User: Which surface does this nanobody (VHH) cover on its target, the fertility inhibition FinO-like protein from Acaryochloris?

Target: MATAANIQITCKISEIPKSKIVNGLVEFYLTENNQAVIVRVKPKQFKKLTDHQFEYWAASIVGKLGPVNARGFELLNPGIQVYPRKPKAGEAPNPSSNQTNPPSTGKKNLTEGVHFG

Starting binder: QVQLQESGGGLVQAGDSLRLSCAASGRTDSIVWMGWFRQAPGKEREFVAGIYWVSGSTHYADFVKGRFTISRDNVKNTVYLQMNSLKPEDTAVYYCAAAAAKASGSISSVQLYWGQGTQVTVSS

Predicted complex (target, then binder):
Amino acid sequence: MATAANIQITCKISEIPKSKIVNGLVEFYLTENNQAVIVRVKPKQFKKLTDHQFEYWAASIVGKLGPVNARGFELLNPGIQVYPRKPKAGEAPNPSSNQTNPPSTGKKNLTEGVHFG
Amino acid sequence: QVQLQESGGGLVQAGDSLRLSCAASGRTDSIVWMGWFRQAPGKEREFVAGIYWVSGSTHYADFVKGRFTISRDNVKNTVYLQMNSLKPEDTAVYYCAAAAAKASGSISSVQLYWGQGTQVTVSS
Repeated sequence: MATAANIQITCKISEIPKSKIVNGLVEFYLTENNQAVIVRVKPKQFKKLTDHQFEYWAASIVGKLGPVNARGFELLNPGIQVYPRKPKAGEAPNPSSNQTNPPSTGKKNLTEGVHFG
Repeated sequence: QVQLQESGGGLVQAGDSLRLSCAASGRTDSIVWMGWFRQAPGKEREFVAGIYWVSGSTHYADFVKGRFTISRDNVKNTVYLQMNSLKPEDTAVYYCAAAAAKASGSISSVQLYWGQGTQVTVSS
């Protein structure tokens, strides 16, 4: 039986994505150029994005090409890895080091629905 | 960029067979997956069948139930959809899709491309 999983897809992010819980999994979408990559991971995997100590970081989300639909595709068996990176000139740390008030300033609104444990 | 051209649609009677083709051109060496979707008027576009380019592995929507077969010609960068035992409910515009590897710097390493569609009409 041929595997559906021979095509590895890598997604790269440097912001914590907005997400929701669906059937016990953290679900989020990475959208670019009218294409959505659907990622569904266990909460422990998602916590890798919030529980690291890097001031300047990026994350790779790696899975195999899964179900394709009109909006894009889902990753099969996605895994998340966070790593440090060199800052660009003038770049603020991610997440932003500035303060946010309820009226909010430049802080990213990436994970409001995704605080677990 | 990848360009997709479907062909082979038409009007047939229930129970008939029809074979769709989709030829890919452009940066075809970047293709990692090709497949078919369909859309009836007033309905959402739905997945029909797909093939992973490297492994040759195929997969199908549940409603296909063995009636349709996806295949490819490695040399021509072409995928086919053999549709047997057609039913009136198979009437739709059929779209070819390809997933292609993107250059570094993109959020995703893969981009989807779509053809223009080919009409399949199955009369009773």

Reply: It covers a patch of strands and loops that includes a stretch near the N-terminus of the sequence shown. Every structure and effect described here is computed rather than measured. Numbering is sequential along each chain, not by an antibody scheme.

CDR3 makes most of the starting contacts, running along target I9, T10 and K12 and reaching E32, Q35, V68 and F73. Binder V32, F37 and R45 rest on target I7, V68 and A70, respectively. This design is the initial baseline, and any mutant that improves on the baseline replaces it.

User: What consequence do Y to F at position 52 and I to E at position 107 of the binder have for binding?

Reply: Predicted binding becomes much weaker, and the mutant has no reliable pose. In the baseline, Y52 in CDR2 grazes target A4 and I7, while I107 in CDR3 lies against target L30 and E32. A glutamate there might be repelled by E32, though the lost hydroxyl at 52 could also matter.

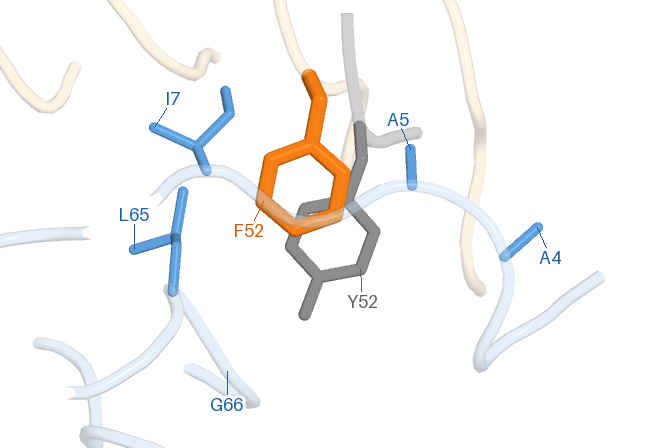
Y to F at position 52 near target A4, A5 and I7, with the old side chain gray, the new one orange and target residues blue. These views use one predicted model apiece and draw its polar contacts as dashes; only those that persist from model to model count as bonds in the text.

User: How would S to V at position 106, S to T at 108 and S to A at 109 change the interaction?

Reply: They are predicted to weaken it greatly, leaving no dependable placement. Of these CDR3 serines, S106 and S108 touch only lightly, but S109 hydrogen-bonds to the target T10 backbone. Alanine lacks a hydroxyl, and the other substitutions add branching that may crowd the loop.

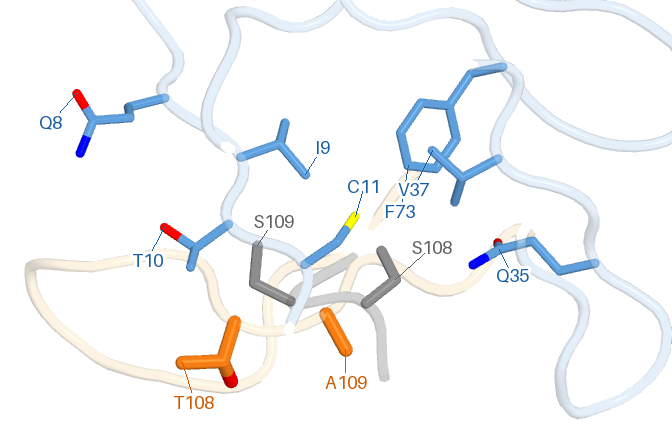
S to T at 108 and S to A at 109, overlaid on the earlier pose, near target I9, T10 and F73.

User: Would Y to D at position 52 and S to E at 108 hurt how the binder sticks?

Reply: Yes, they are predicted to hurt badly, with no trustworthy pose. Y52 borders target A4 and I7, and S108 brushes target I9, V37, F73 and E32, among others. Nonpolar or acidic neighbours offer little to a new negative charge.

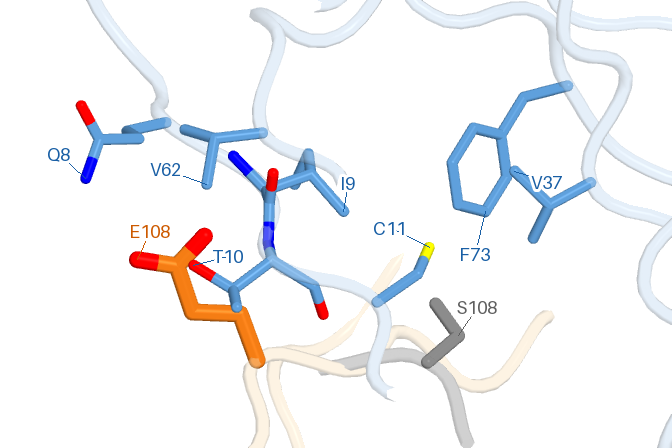
S to E at 108, overlaid on the earlier pose, near target I9, V37 and F73.

User: Choose one label for S to T at position 109 with V to A at 110: beneficial, detrimental or neutral.

Reply: Beneficial, by prediction, so this becomes the baseline. The pose shifts: T109 gives up the bonds to target T10 and lightly touches I9 and F73, while binder S108 now bonds to the backbone of target Q8 and T10. A110 keeps the backbone bond to target Q35 and rests on F73 instead of I9. Binder I107 loses its backbone bonds and its contact with target L30, and leans on K12. The loop may be settling into a better register along the target strand, but neither substitution can be credited alone.

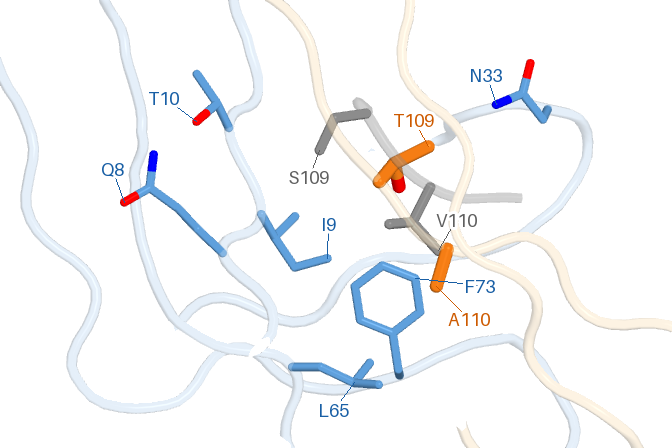
S to T at 109 and V to A at 110, near target I9, T10 and F73.

User: Up, down or flat: how do A to L at position 101, S to K at 108 and L to I at 112 affect binding?

Reply: Up, in the prediction, and all three carry into the baseline. In CDR3, A101 has no lasting contact, whereas L101 reaches target I7. I112 keeps the backbone bond to target Q35 and the packing against V68 and G72, and adds F73. K108 loses serine's side-chain bonds but retains backbone pairing with target T10, and binder Q111 gains a bond to the target N33 backbone. Fuller hydrophobic packing is a plausible explanation.

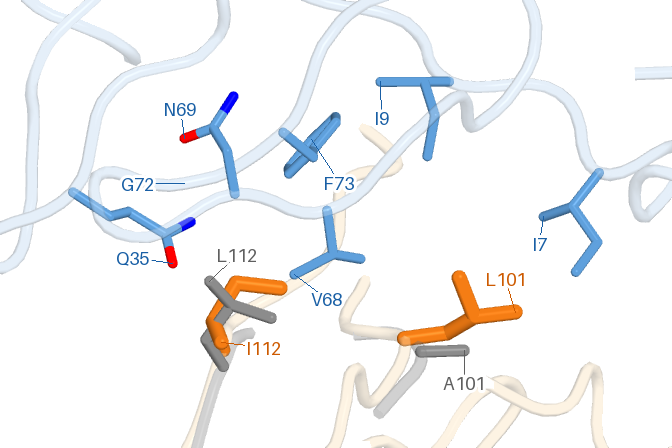
A to L at 101 and L to I at 112, near target I7, V68 and F73.

User: What do Y to Q at position 52 and T to R at 109 do to binding?

Reply: Binding is expected to become far weaker, and the pose is uncertain. Y52 now lies on target A4 and A5, and T109 skims target I9, V37 and F73. Glutamine removes the ring, while arginine brings bulk and charge to a greasy patch.

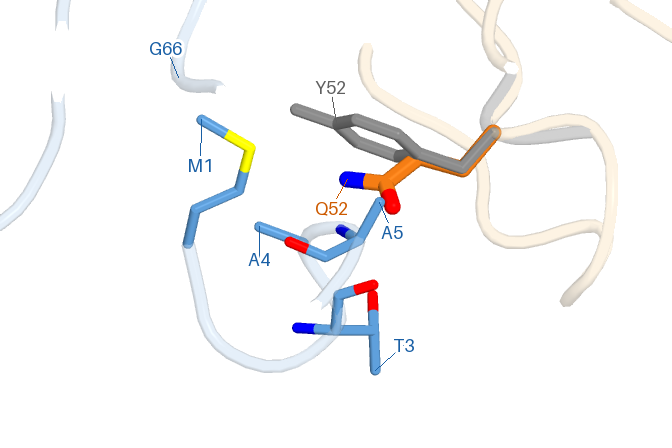
Y to Q at 52, overlaid on the earlier pose, near target T3, A4 and A5.

User: How would L to R at position 101, S to L at 106 and I to V at 112 alter the interaction?

Reply: They would weaken it sharply, according to the prediction, which finds no convincing pose. Arginine puts a charge where L101 meets target I7, and valine shortens the side chain covering target V68, G72 and F73. S106 only grazes target T10, so its part is unclear.

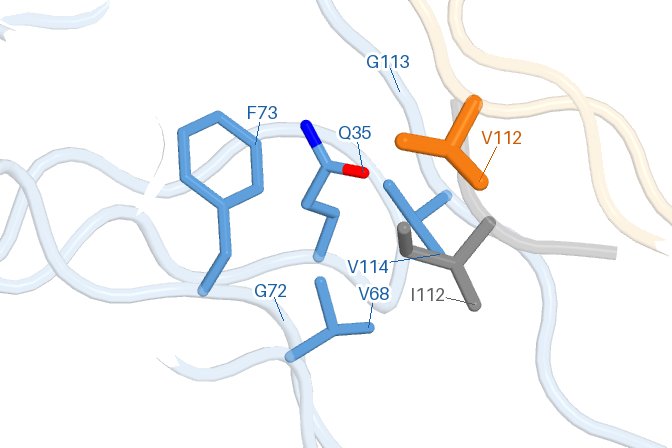
I to V at 112, near target V68, G72 and F73.

User: Would A to W at position 99, I to L at 107 and Q to Y at 111 hurt binding?

Reply: Yes, the predicted damage is large, with no secure placement. A99 in CDR3 just reaches target V68, where tryptophan may not fit. Leucine reshapes the contact with target K12, and tyrosine removes the amide with which Q111 bonds to target N33 and Q35.

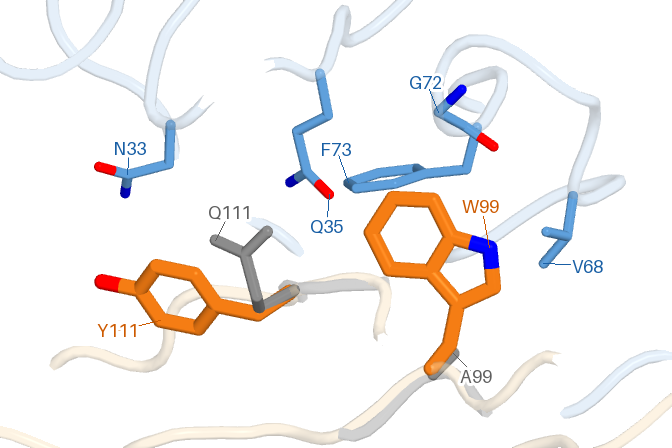
A to W at 99 and Q to Y at 111, overlaid on the earlier pose, near target N33, Q35 and V68.

User: Is Q to Y at position 111 with I to N at 112 beneficial, detrimental or neutral?

Reply: Strongly detrimental, as modelled, and no clear pose emerges. The pair may upset a natural match: polar Q111 faces target N33 and Q35, while nonpolar I112 faces target V68 and F73.

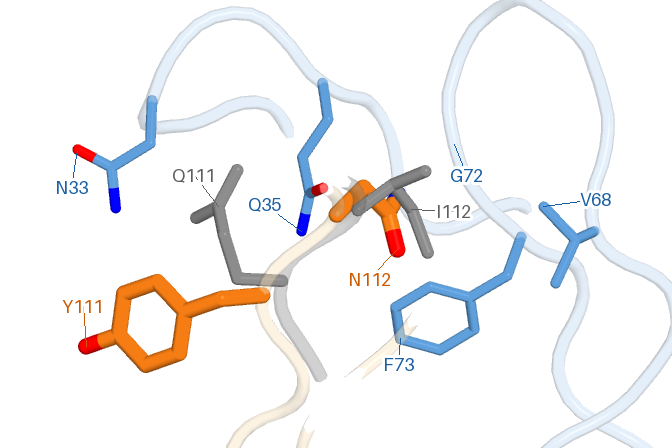
Q to Y at 111 and I to N at 112, overlaid on the earlier pose, near target N33, Q35 and F73.

User: Up, down or flat for K to S at position 108 and I to G at 112?

Reply: Far down, by prediction, without a settled pose. K108 pairs with target T10 through its backbone, which serine can also do. Glycine removes the side chain covering target V68, G72 and F73 and loosens the loop, making it the likelier cause.

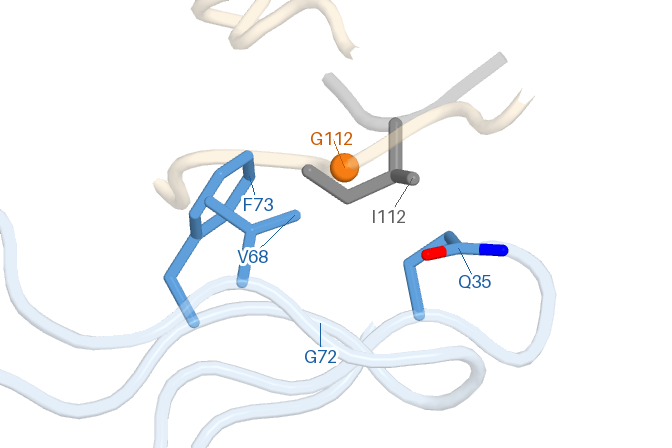
I to G at 112, near target V68, G72 and F73.

User: What follows from Y to R at position 52, L to Y at 101 and S to V at 106?

Reply: Computed binding becomes much weaker, and the binder cannot be placed reliably. Arginine puts a charge by target A4 and A5, and tyrosine replaces leucine's fit against target I7 with a larger ring. The faint contact of S106 with target T10 explains little.

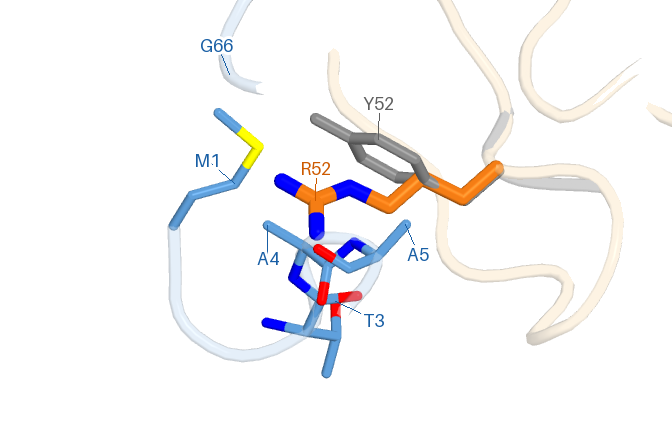
Y to R at 52, overlaid on the earlier pose, near target T3, A4 and A5.

User: How would V to S at position 32, S to R at 57 and T to I at 109 change the interaction?

Reply: They are expected to weaken it severely, with the pose left in doubt. Serine strips away the hydrophobic contact of CDR1's V32 with target I7. The others enlarge residues that make only slight contact, CDR2's S57 with target T3 and T109 with target I9, V37 and F73, so crowding is also possible.

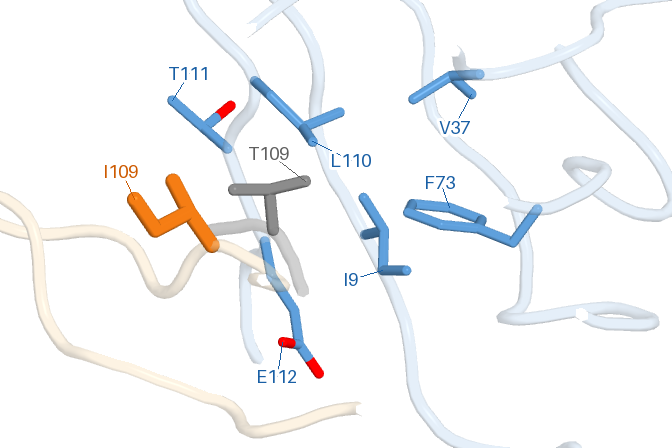
T to I at 109, near target I9, V37 and F73.

User: Would S to Y at position 57, L to F at 101 and S to R at 106 hurt?

Reply: Yes, heavily in the prediction, which yields no credible pose. Phenylalanine stays hydrophobic but may fit target I7 less well than leucine. The serines, at the fringe near target T3 and T10, also grow considerably, so the cause is unresolved.

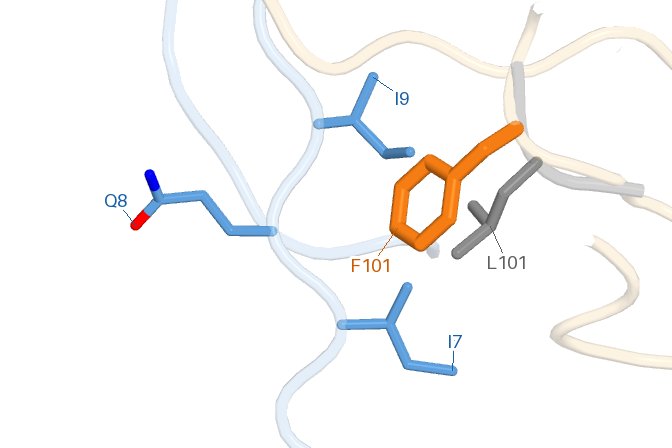
L to F at 101, near target I7, Q8 and I9.

User: Which label fits L to M at position 101, I to E at 107 and K to H at 108?

Reply: Detrimental, by a wide predicted margin, and the placement is unreliable. The baseline residues meet target I7, K12 and T10, respectively. Methionine is a mild change, glutamate could pair with K12 and histidine could keep the backbone bond, so the contacts do not explain this result.

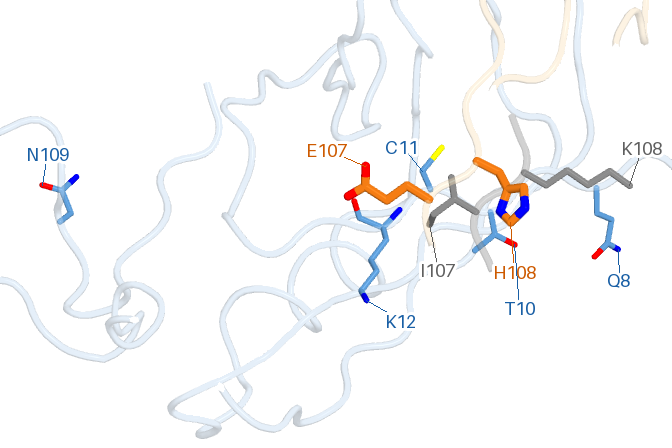
I to E at 107 and K to H at 108, near target T10 and K12.

User: Up, down or flat for S to T at position 55 and A to P at 110?

Reply: Steeply down, in the prediction, despite added contacts. Unlike S55, T55 in CDR2 rests on target A2, T3 and A4. P110 keeps the contacts with target Q35 and F73 and adds I9, while binder Y52 gains target L65 and I112 packs against Q35. However, K108 loses its backbone pairing with target T10, and Q111 its bond to the N33 backbone. Proline's rigid ring may distort the loop, at a cost the extra packing cannot repay.

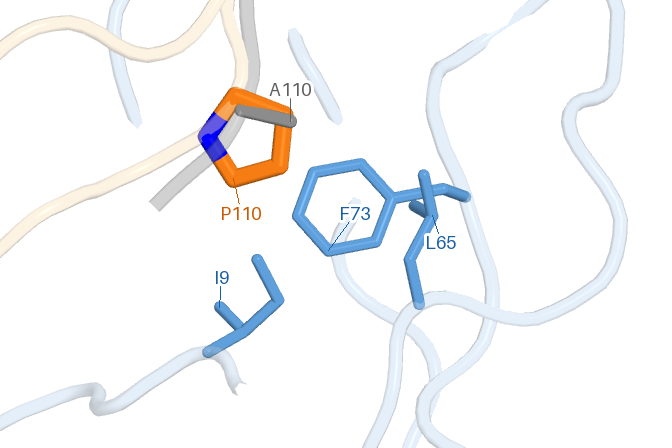
A to P at 110, near target I9, L65 and F73.

User: What is the consequence of Y to G at position 52, A to M at 110 and I to N at 112?

Reply: Predicted binding becomes far weaker, with no well-defined pose. Glycine removes the ring on target A4 and A5, methionine may crowd target F73 where alanine fits, and asparagine sets a polar group against target V68 and F73.

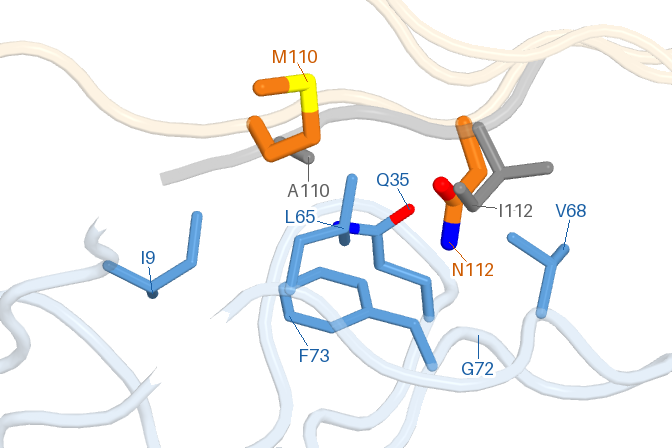
A to M at 110 and I to N at 112, overlaid on the earlier pose, near target I9, V68 and F73.

User: How would Y to N at position 52 and I to S at 107 affect the interaction?

Reply: They would weaken it greatly, as computed, and no firm pose remains. Both swap a large side chain for a smaller polar one, probably thinning the packing against target A4 and A5 at one site and K12 at the other.

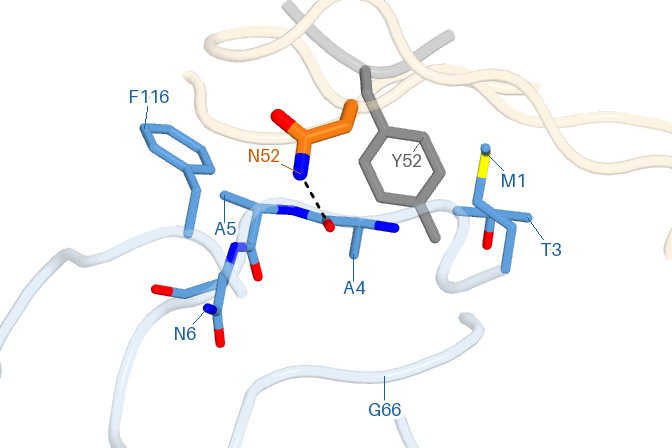
Y to N at 52, near target T3, A4 and A5.

User: Would S to N at position 57, I to N at 107 and K to S at 108 hurt binding?

Reply: Yes, they are predicted to hurt, though not drastically. N57 loses the light touch on target T3, N107 contacts target T10 as well as K12, and S108 keeps the backbone pairing with T10. The contacts change too little to explain the drop clearly.

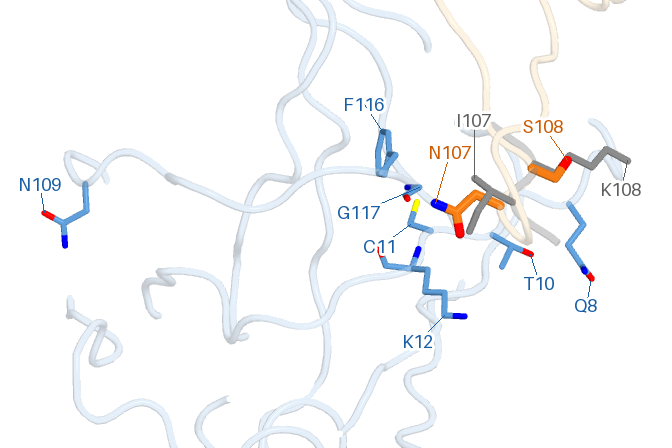
I to N at 107 and K to S at 108, near target T10 and K12.

User: Which design is best overall?

Reply: The baseline carrying L101, K108, T109, A110 and I112. Its predicted binding is far better than the starting design's, and its interface is modelled with confidence.

Final binder: QVQLQESGGGLVQAGDSLRLSCAASGRTDSIVWMGWFRQAPGKEREFVAGIYWVSGSTHYADFVKGRFTISRDNVKNTVYLQMNSLKPEDTAVYYCAAAALKASGSIKTAQIYWGQGTQVTVSS

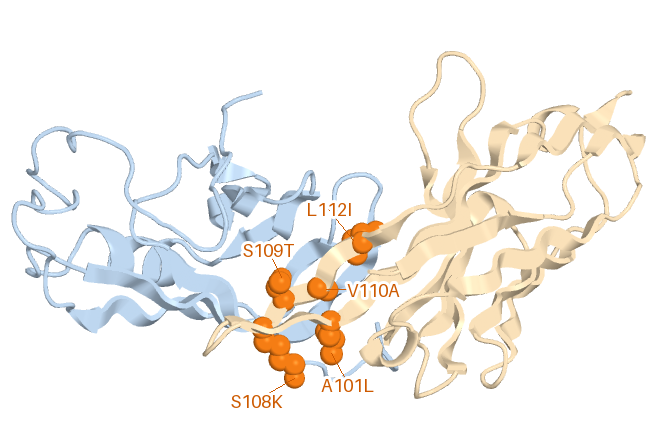
The final complex, with the target pale blue, the binder pale orange and side chains that differ from the start as orange spheres.

User: What does this target want from a binder?

Reply: The predictions favor a CDR3 that pairs its backbone with target T10 at position 108 and bonds to Q35 through the backbone at 110 and 112. They favor compact residues at 109 and 110, a glutamine at 111 for target N33 and Q35, and isoleucine at 112 over target V68, G72 and F73.

Hydrophobic and aromatic side chains complete the modelled interface: binder V32 and L101 on target I7, Y52 on A4 and A5, I107 on K12, W33 and F37 on V68, and W114 on A70.

The predictions disfavor mutants that put charge against nonpolar patches, shrink 112 or make it polar, replace Y52, or place bulk or proline at 109 or 110. Extra packing appears not to compensate for lost backbone bonds in the proline mutant. Because every mutant combines substitutions, these preferences for individual positions remain inferences.